# Substitutions in a minibinder against a bS18 alanine acetyltransferase

A phenylalanine on a beta strand, with a histidine, two glutamates and several small side chains nearby, marked the binding site on the [ribosomal protein bS18]-alanine N-acetyltransferase of Ignatzschineria. All structures and binding outcomes described here were predictions, with no affinity measurements behind them.

Target sequence: MDIQTLLTLEEATLDDLDTILEIEARAYPVPWSREQMIDVFNQKVIRMKLLMNGELIGYAFVSIILDEGHLLHITVDPIHHGKRLGRYLLEHVLQLGDSHQLATIFLEVREGNTPARALYDRIGFNQVGVRKGYYPCKINGREDAIVMAYTVPSDTFNFQL

Starting minibinder, 63 residues: SNIRKTAFGGMTMWETLDLAKKFVYIVLEKQSKILSKEELEELKSFLEGRLKKREEMIKEMEQ

In silico complex, binder last:
């Protein structure tokens, strides 16, 4: 069975908040707080939820300013890791480039998150900066963020990503 | 945190424009290993055009 035939994408709403927070707590050593999640629902942010067989298993939040997209957060429930669902969700985030006429999509990622950085690089993101101490650590200290950017293709220039 | 005041993770629109300008150089450097000189100049003009348009949009929003 092709797992992707079980997948759908819908808008996330406040009815999804408790489920999102449960996944968030499983996915991150320093999860976003309830207040941070609510802020996303109070802002002009594209909120996507990934459903598998009707069950919410992931989500992504993208802010759009002018012709820039900023991938604020992207998460797949860890109990579903190993199914390429992160790549699937990210590919749909990139489709916002066409539907919202974006030029660039930015993200930040923990310096030590080697698997995510490898995925982002492979799909076409490039490192463009470092934000020192951007991420808190669970115990002590802070971790740098790698800032990455994706150039949205156009009909005039369809250069490879 | 308050994401409604900034364009990108606490940065102003001018700061993200500067980041995008640095990104153009990174893209051009990587593509210079693959593209012909003519193709690279066309890509450069395209990317710089996007930056100029974005700068104009920022200025219009500030009026």
């Amino acid at each position: 069975m092709d797992i992707q035939t079980l997948l759908t994408l819908e808008e996330a709403t406040l009815d999804d908040l408790d489920t999102i927070l449960e996944i968030e707590a499983r996915a991150y050593p320093v999860p976003w707080s309830r207040e941070q999640m609510i802020d996303v629902f109070n802002q002009k942010v594209i909120r996507m939820k990934l459903l598998m067989n009707g069950e919410l298993i992931g989500y992504a939040f993208v802010s759009i300013i002018l012709d820039e997209g900023h991938l604020l957060h992207i998460t797949v429930d860890p109990i579903h890791h190993g199914k390429r669902l992160g790549r699937y969700l990210l590919e749909h985030v990139l489709q916002l480039g066409d539907s919202h006429q974006l030029a660039t999509i930015f993200l930040e990622v923990r310096e030590g998150n080697t698997p995510a950085r490898a995925l982002y690089d492979r799909i076409g993101f490039n490192q463009v900066g470092v934000r020192k101490g951007y991420y808190p650590c669970k115990i002590n200290g802070r971790e740098d963020a790698i800032v990455m950017a994706y150039t949205v293709p156009s009909d005039t220039f369809n250069f490879q990503l | 945190s308050n994401i409604r005041k900034t364009a990108f993770g606490g940065m102003t629109m001018w700061e993200t424009l500067d980041l995008a300008k640095k990104f153009v150089y990174i893209v051009l450097e990587k593509q210079s290993k693959i593209l012909s000189k003519e193709e690279l100049e066309e890509l450069k003009s395209f990317l710089e055009g996007r930056l100029k348009k974005r700068e104009e949009m920022i200025k219009e929003m500030e009026q």

That phenylalanine was the target's F106, and the binder met it with F8 from an N-terminal loop and L19 from helix 1. Helix 2 ran from the target's C-terminal tail, around F157, to its loop at L66 and D67. Each step was made on the running best and compared with it.

Step 1. E42R and F46R placed two arginines on helix 2, where E42 had rested against the target's F157 and F46 against S154 and F157. The pair was predicted to impair binding and was dropped. The variant could not be placed reliably on the target. Loss of aromatic packing against F157 was a plausible cause, although the two substitutions were not tested separately.

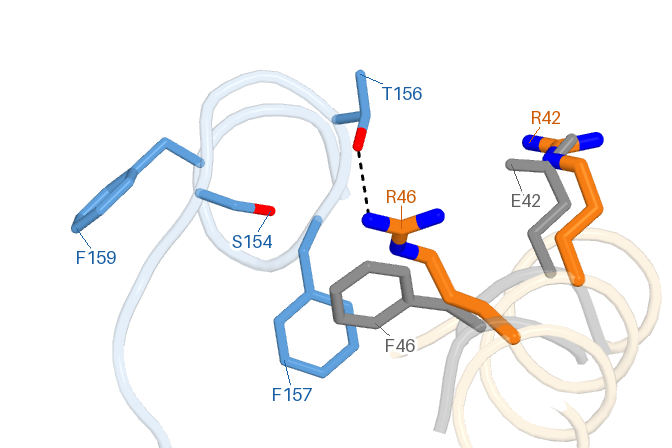
E42R and F46R near target S154, T156, F157 and F159, with old side chains in gray, new ones in orange and target residues in blue. Throughout, dashed lines are the polar contacts of just the one model drawn; some don't hold up in repeat predictions, and the text doesn't count them.

Step 2. R50F replaced a helix 2 arginine that lay against the target's A103 and hydrogen-bonded to the backbone of A103 and V152. Predicted binding was impaired, so R50 stayed. No dependable model of the complex emerged, but a phenyl ring cannot donate hydrogen bonds to backbone carbonyls, which probably mattered here.

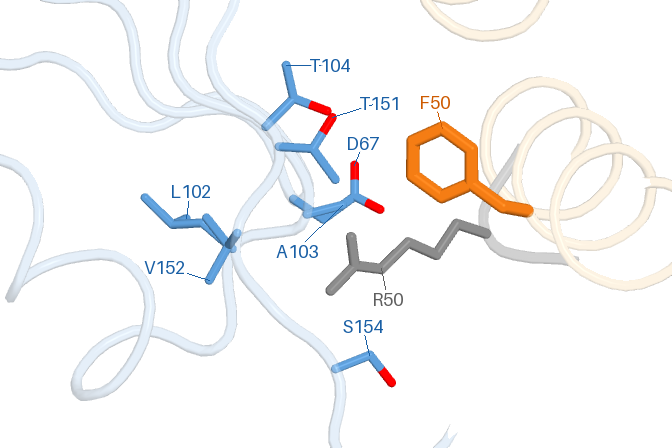
R50F beside target D67, A103, T104, T151 and V152.

Step 3. A7L enlarged a binder loop residue that sat against the target's I65. Binding was predicted to stay about the same, and alanine was retained. The leucine only grazed the target's S63 and I65, suggesting that its extra carbons found no pocket to fill.

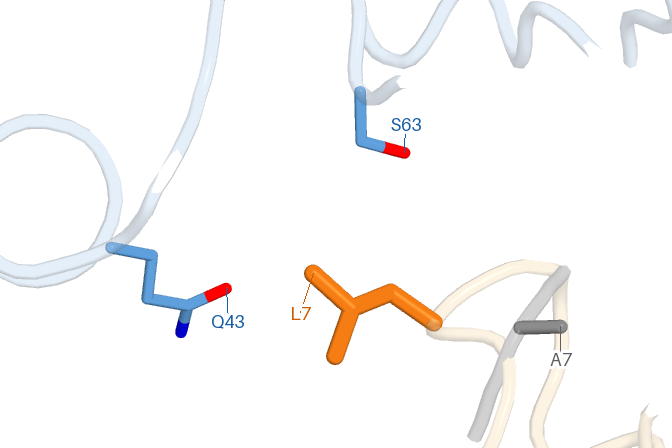
A7L with target Q43 and S63, the old binder superimposed on the new pose.

Step 4. S1T altered the binder's first residue, which brushed the target's Q36 and D39, while F46N removed the ring lying on S154 and F157. Together they were predicted to impair binding, and neither was kept. The binder's position became uncertain. As in step 1, a polar residue had replaced F46, which pointed toward that ring without isolating its role.

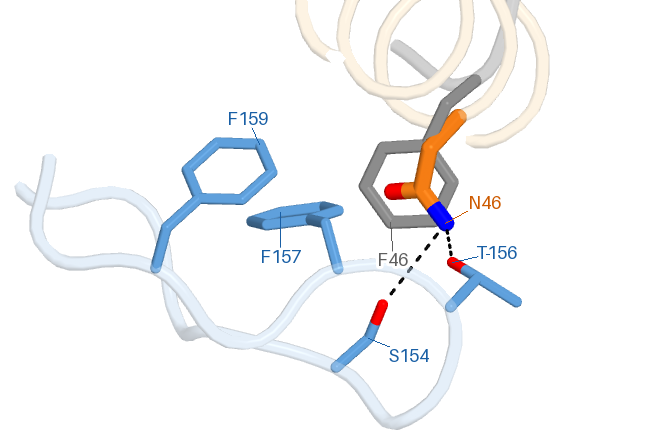
F46N near target S154, T156, F157 and F159.

Step 5. M57K put a charge late in helix 2, where methionine touched the target's L66. The prediction was essentially unchanged, and the starting design remained the running best. Lysine still lay against L66, presumably through its hydrocarbon stem, but the binder shifted. Its T16 and Q31 gained contacts with the target's F106 and F159, respectively, while its F8 left H70, F106 and E108. These gains and losses may have cancelled.

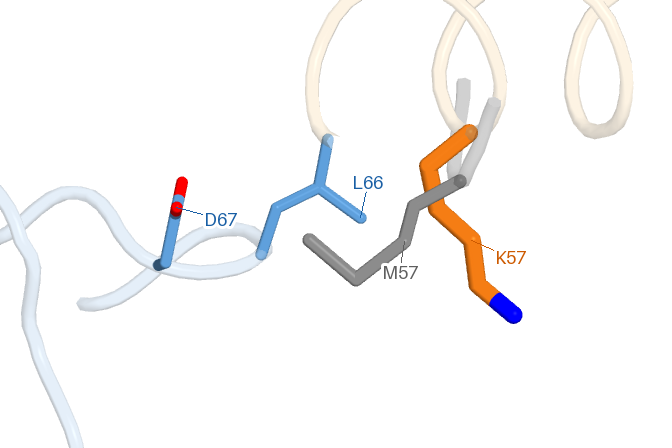
M57K beside target L66 and D67.

Step 6. T6N, A20S and S45K changed the loop, helix 1 and helix 2 at once. Neither T6 nor S45 had a lasting target contact, and A20 only skimmed F106. The combination was predicted to improve binding and became the running best. N6 and K45 still had no steady partner, S20 lightly touched the target's E68, T104 and F106, and the binder's T16 gained packing against F106. A small hydroxyl may have suited the partly polar surface at position 20, but no single substitution could be credited.

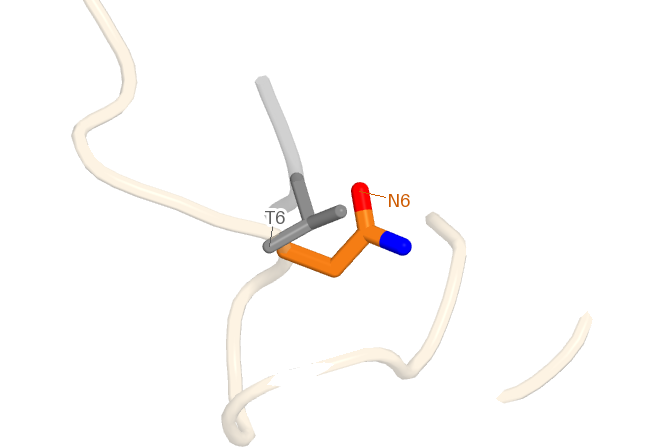
T6N, with no target residue close enough to be drawn.

Step 7. A7L, M13R and F23Y came together. A7 had grazed the target's I65 and L72, M13 had covered I65 and L66, and F23 had spread over T104, N126, V128, A149, Y150 and T151. The set was predicted to impair binding and was discarded. Yet L7 reached the target's W32, R13 formed a salt bridge with E68, and Y23 hydrogen-bonded to T151 and to the backbone of G124, A149 and T151. The new polar bonds may not have repaid the cost of stripping water from those groups, and R13 had also given up the contact with L66.

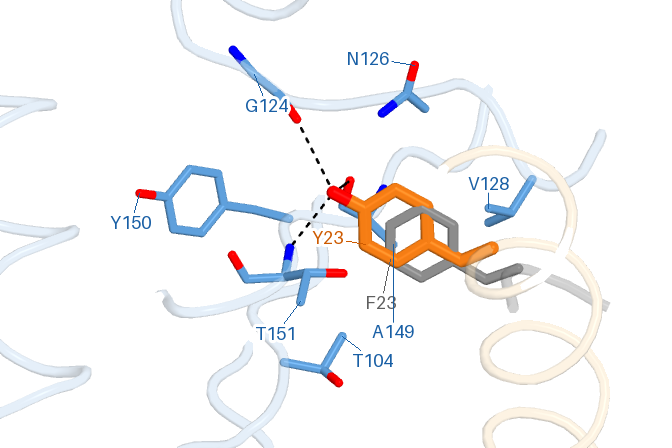
F23Y among target T104, G124, N126, V128, A149, Y150 and T151.

Step 8. F23N alone exchanged that same broadly packed ring on helix 1 for a short amide. It was predicted to impair binding severely, and F23 was kept. No trustworthy bound arrangement was found. Asparagine apparently surrendered the ring's packing without placing its polar atoms where this patch could use them.

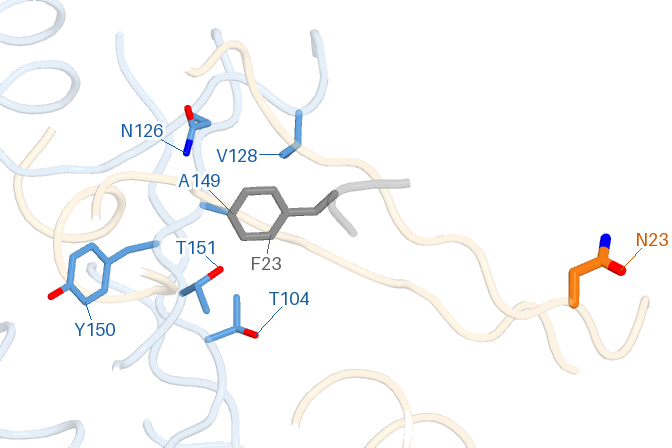
F23N superimposed on the earlier design's pose, with target T104, N126, V128, A149, Y150 and T151.

Step 9. R4Y changed a loop residue with no stable target contact, and T16L replaced a helix 1 threonine that hydrogen-bonded to the target's E68 and leaned on F106. Modelled binding was impaired, so both were set aside. Y4 made only glancing contact with the target's Q43, while L16 lay against H70 in place of threonine's partners. The missing bond to E68 was a likely contributor.

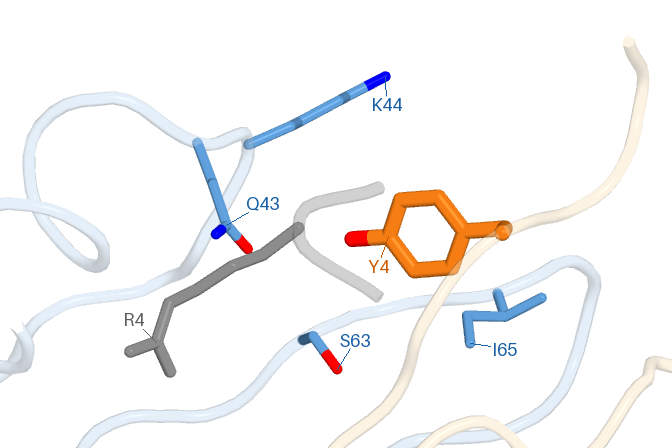
R4Y near target Q43, K44, S63 and I65, the old binder superimposed on the new pose.

Step 10. R50V put a short, branched side chain in place of the arginine that reached the backbone of the target's A103 and V152. This was predicted to impair binding greatly and was not carried forward. The complex could not be modelled with confidence. With both a large and a small hydrophobic residue faring badly, arginine's reach and hydrogen bonding seemed to be what the position required.

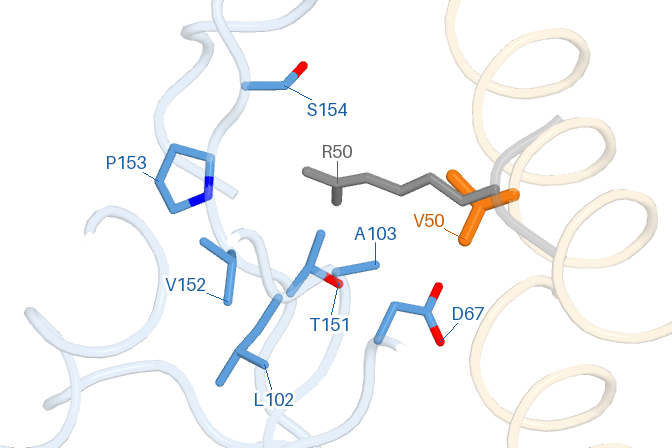
R50V beside target L102, A103, T151, V152 and S154.

Step 11. N2K and E39K added two lysines. In the loop, N2 had no persistent partner, and on helix 2, E39 only brushed the target's F157. The pair was predicted to improve binding and joined the running best. K2 remained free and K39 touched F157 just as lightly, so the contacts did not explain the gain. A more positive binder might have suited a site bearing several acidic residues.

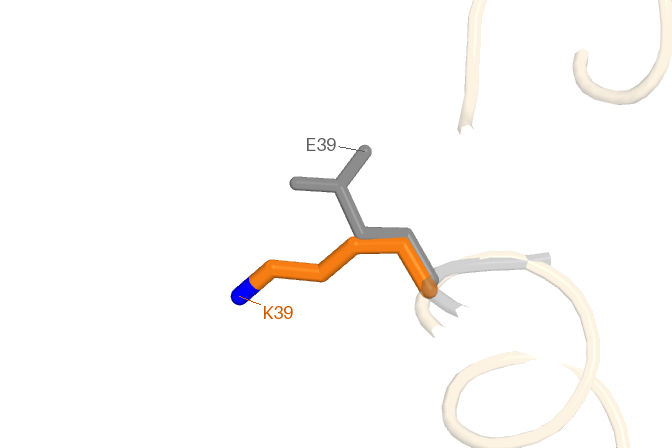
E39K, with no target residue near enough to be shown.

Step 12. F23Y, K30E and F46K altered both helices. F23 had covered the target's strand surface around V128 and A149, K30 had skimmed N126 and L161, and F46 had rested on S154 and F157. Predicted binding was strongly impaired, and the running best stood. There was no reliable pose to inspect. Tyrosine at 23 and the loss of F46 had each appeared in earlier unfavorable combinations, but their shares here could not be separated from that of the charge reversal.

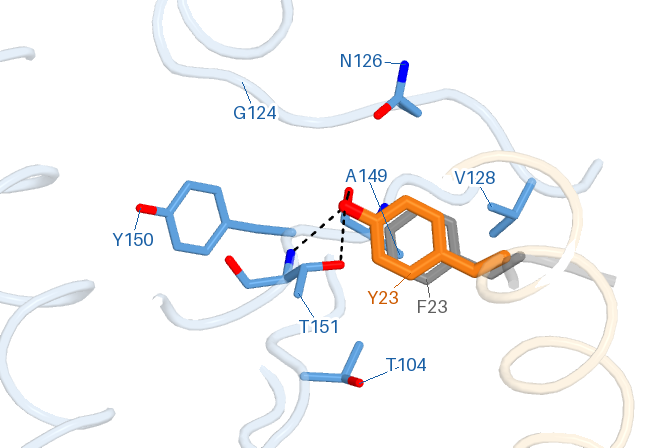
F23Y with target T104, G124, N126, V128, A149, Y150 and T151.

Step 13. A7V and M13L introduced branched hydrophobic side chains. By then A7 had no consistent target contact, whereas M13 lay across the target's I65 and L66. The two were predicted to impair binding and were dropped. V7 picked up I65, L13 retained only L66, and the binder's E42 gained contact with the target's F157. Methionine's long, flexible chain may have spanned I65 and L66 better than leucine here or arginine in step 7, though neither was tried alone.

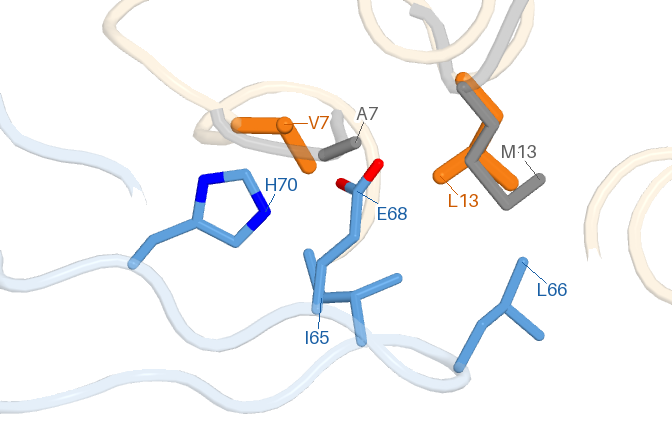
A7V and M13L near target I65, L66, E68 and H70.

Step 14. K39Y, E42L and R50D all fell on helix 2. K39 and E42 had been in faint contact with the target's F157, and R50 still held the backbone of A103 and V152. The trio was predicted to impair binding by a wide margin and was rejected. No convincing placement resulted. Aspartate is short and cannot donate hydrogen bonds to carbonyls, so in light of steps 2 and 10, losing R50 could have been enough to explain the result.

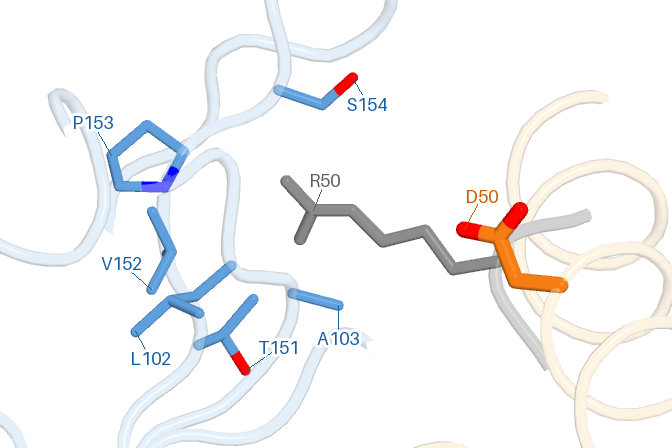
R50D beside target L102, A103, T151, V152, P153 and S154.

Step 15. T16V swapped a hydroxyl for a methyl group in the threonine that hydrogen-bonded to the target's E68. It was predicted to impair binding, and T16 remained. Valine packed against the target's F106 but made no bond to E68. Because the two side chains are nearly identical in shape, this was good evidence that the hydroxyl mattered, in agreement with step 9.

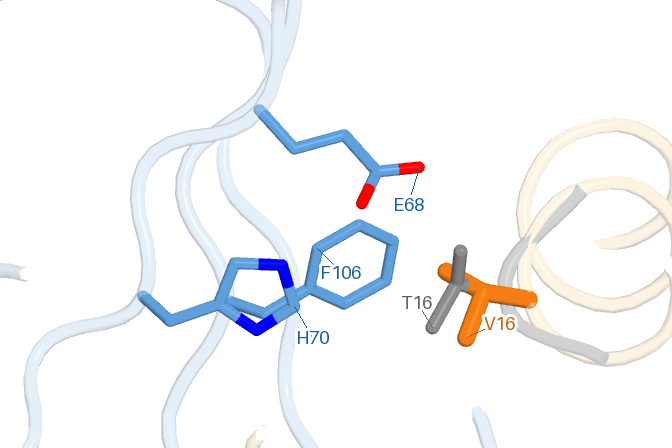
T16V with target E68, H70 and F106.

Step 16. F23S put serine in place of the ring covering the target's T104, N126, V128, A149, Y150 and T151. The substitution was predicted to improve binding greatly and entered the running best. S23 hydrogen-bonded to T151 and to the backbone of A149. Elsewhere, the binder's S20 gained a hydrogen bond to the target's T104, and its V27 and Q31 settled against F159. Its Q31 and L43 lost the target's L161, and its L35 lost F159. Serine may have let helix 1 sit more snugly while offering a hydroxyl at a suitable distance. Polarity alone could not account for this, since the longer asparagine had fared badly, as had both combinations containing the bulky tyrosine.

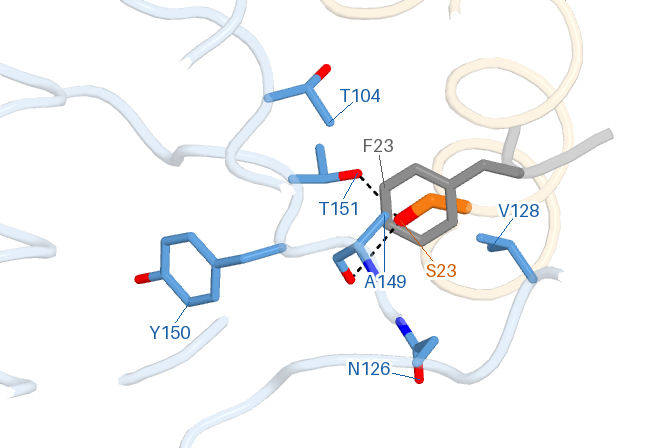
F23S among target T104, N126, V128, A149, Y150 and T151.

Step 17. M11L changed a loop residue that lightly touched the target's E108 and R131, and L19Y enlarged a helix 1 residue seated on F106 and V128. Computed binding was sharply impaired, so neither was adopted. The model gave no secure position for the binder. Tyrosine may have been too large or too polar for leucine's hydrophobic seat, although M11L could also have contributed.

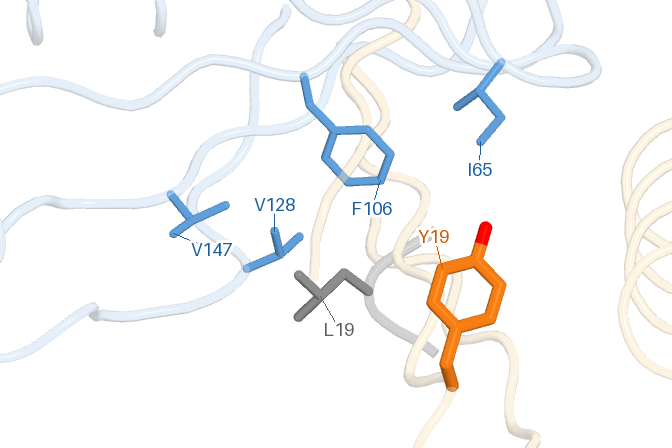
L19Y superimposed on the earlier design's pose, with target I65, F106, V128 and V147.

Step 18. N6S and A7Q in the loop were combined with E42I on helix 2. N6 had grazed the target's H70, A7 had lacked a steady partner, and E42 had lain against F157. These substitutions were predicted to impair binding heavily and were not kept. The bound geometry was uncertain, and the modest earlier contacts offered no clear explanation for so large an effect.

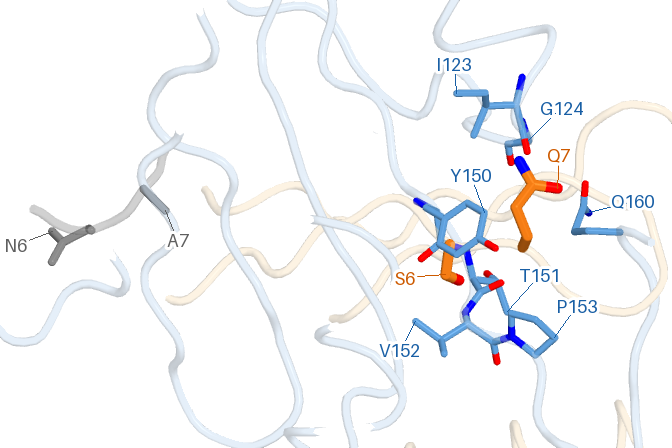
N6S and A7Q superimposed on the earlier design's pose, with target I123, G124, Y150, T151, V152, P153 and Q160.

The best design overall came from step 16. It carried N2K, T6N, A20S, F23S, E39K and S45K, and was predicted to bind far better than the starting minibinder.

Final sequence: SKIRKNAFGGMTMWETLDLSKKSVYIVLEKQSKILSKEKLEELKKFLEGRLKKREEMIKEMEQ

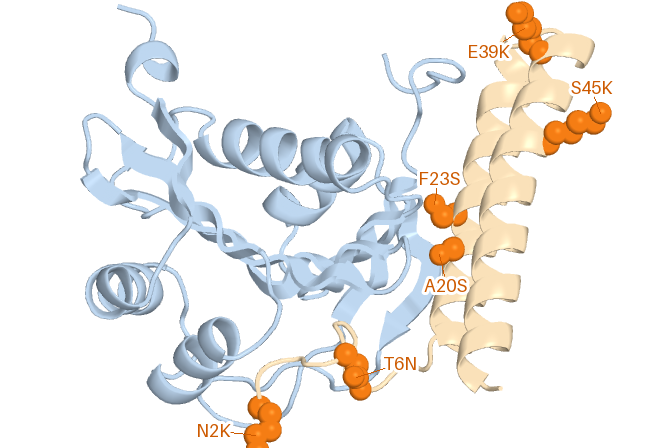
The whole final complex, with the target in pale blue, the binder in pale orange and side chains that differ from the start as orange spheres.

Against this target, the predictions favored small hydroxyl side chains along the face of helix 1 that met the strands: T16 for the target's E68, S23 for A149 and T151, and, less certainly, S20 for T104. On helix 2 they favored arginine at position 50, long enough to hydrogen-bond to the target's backbone at V152. Hydrophobic packing surrounded these bonds, with the binder's M13 on I65 and L66, L19 on F106 and V128, and F46 on S154 and F157, although those positions were only changed in combinations. The binder's F8 against F106 and its R54 salt bridges with D67 and E68 were also part of the final interface but were never varied.

The predictions argued against hydrophobic replacements for T16 or R50, against asparagine at position 23 and, more tentatively, against polar residues at 46 or tyrosine at 19. Lysines at the margins accompanied predicted gains, whereas extra bulk at position 7 never did. At position 23, a small side chain with well-placed hydrogen bonds was favored over an aromatic ring that covered much more of the target.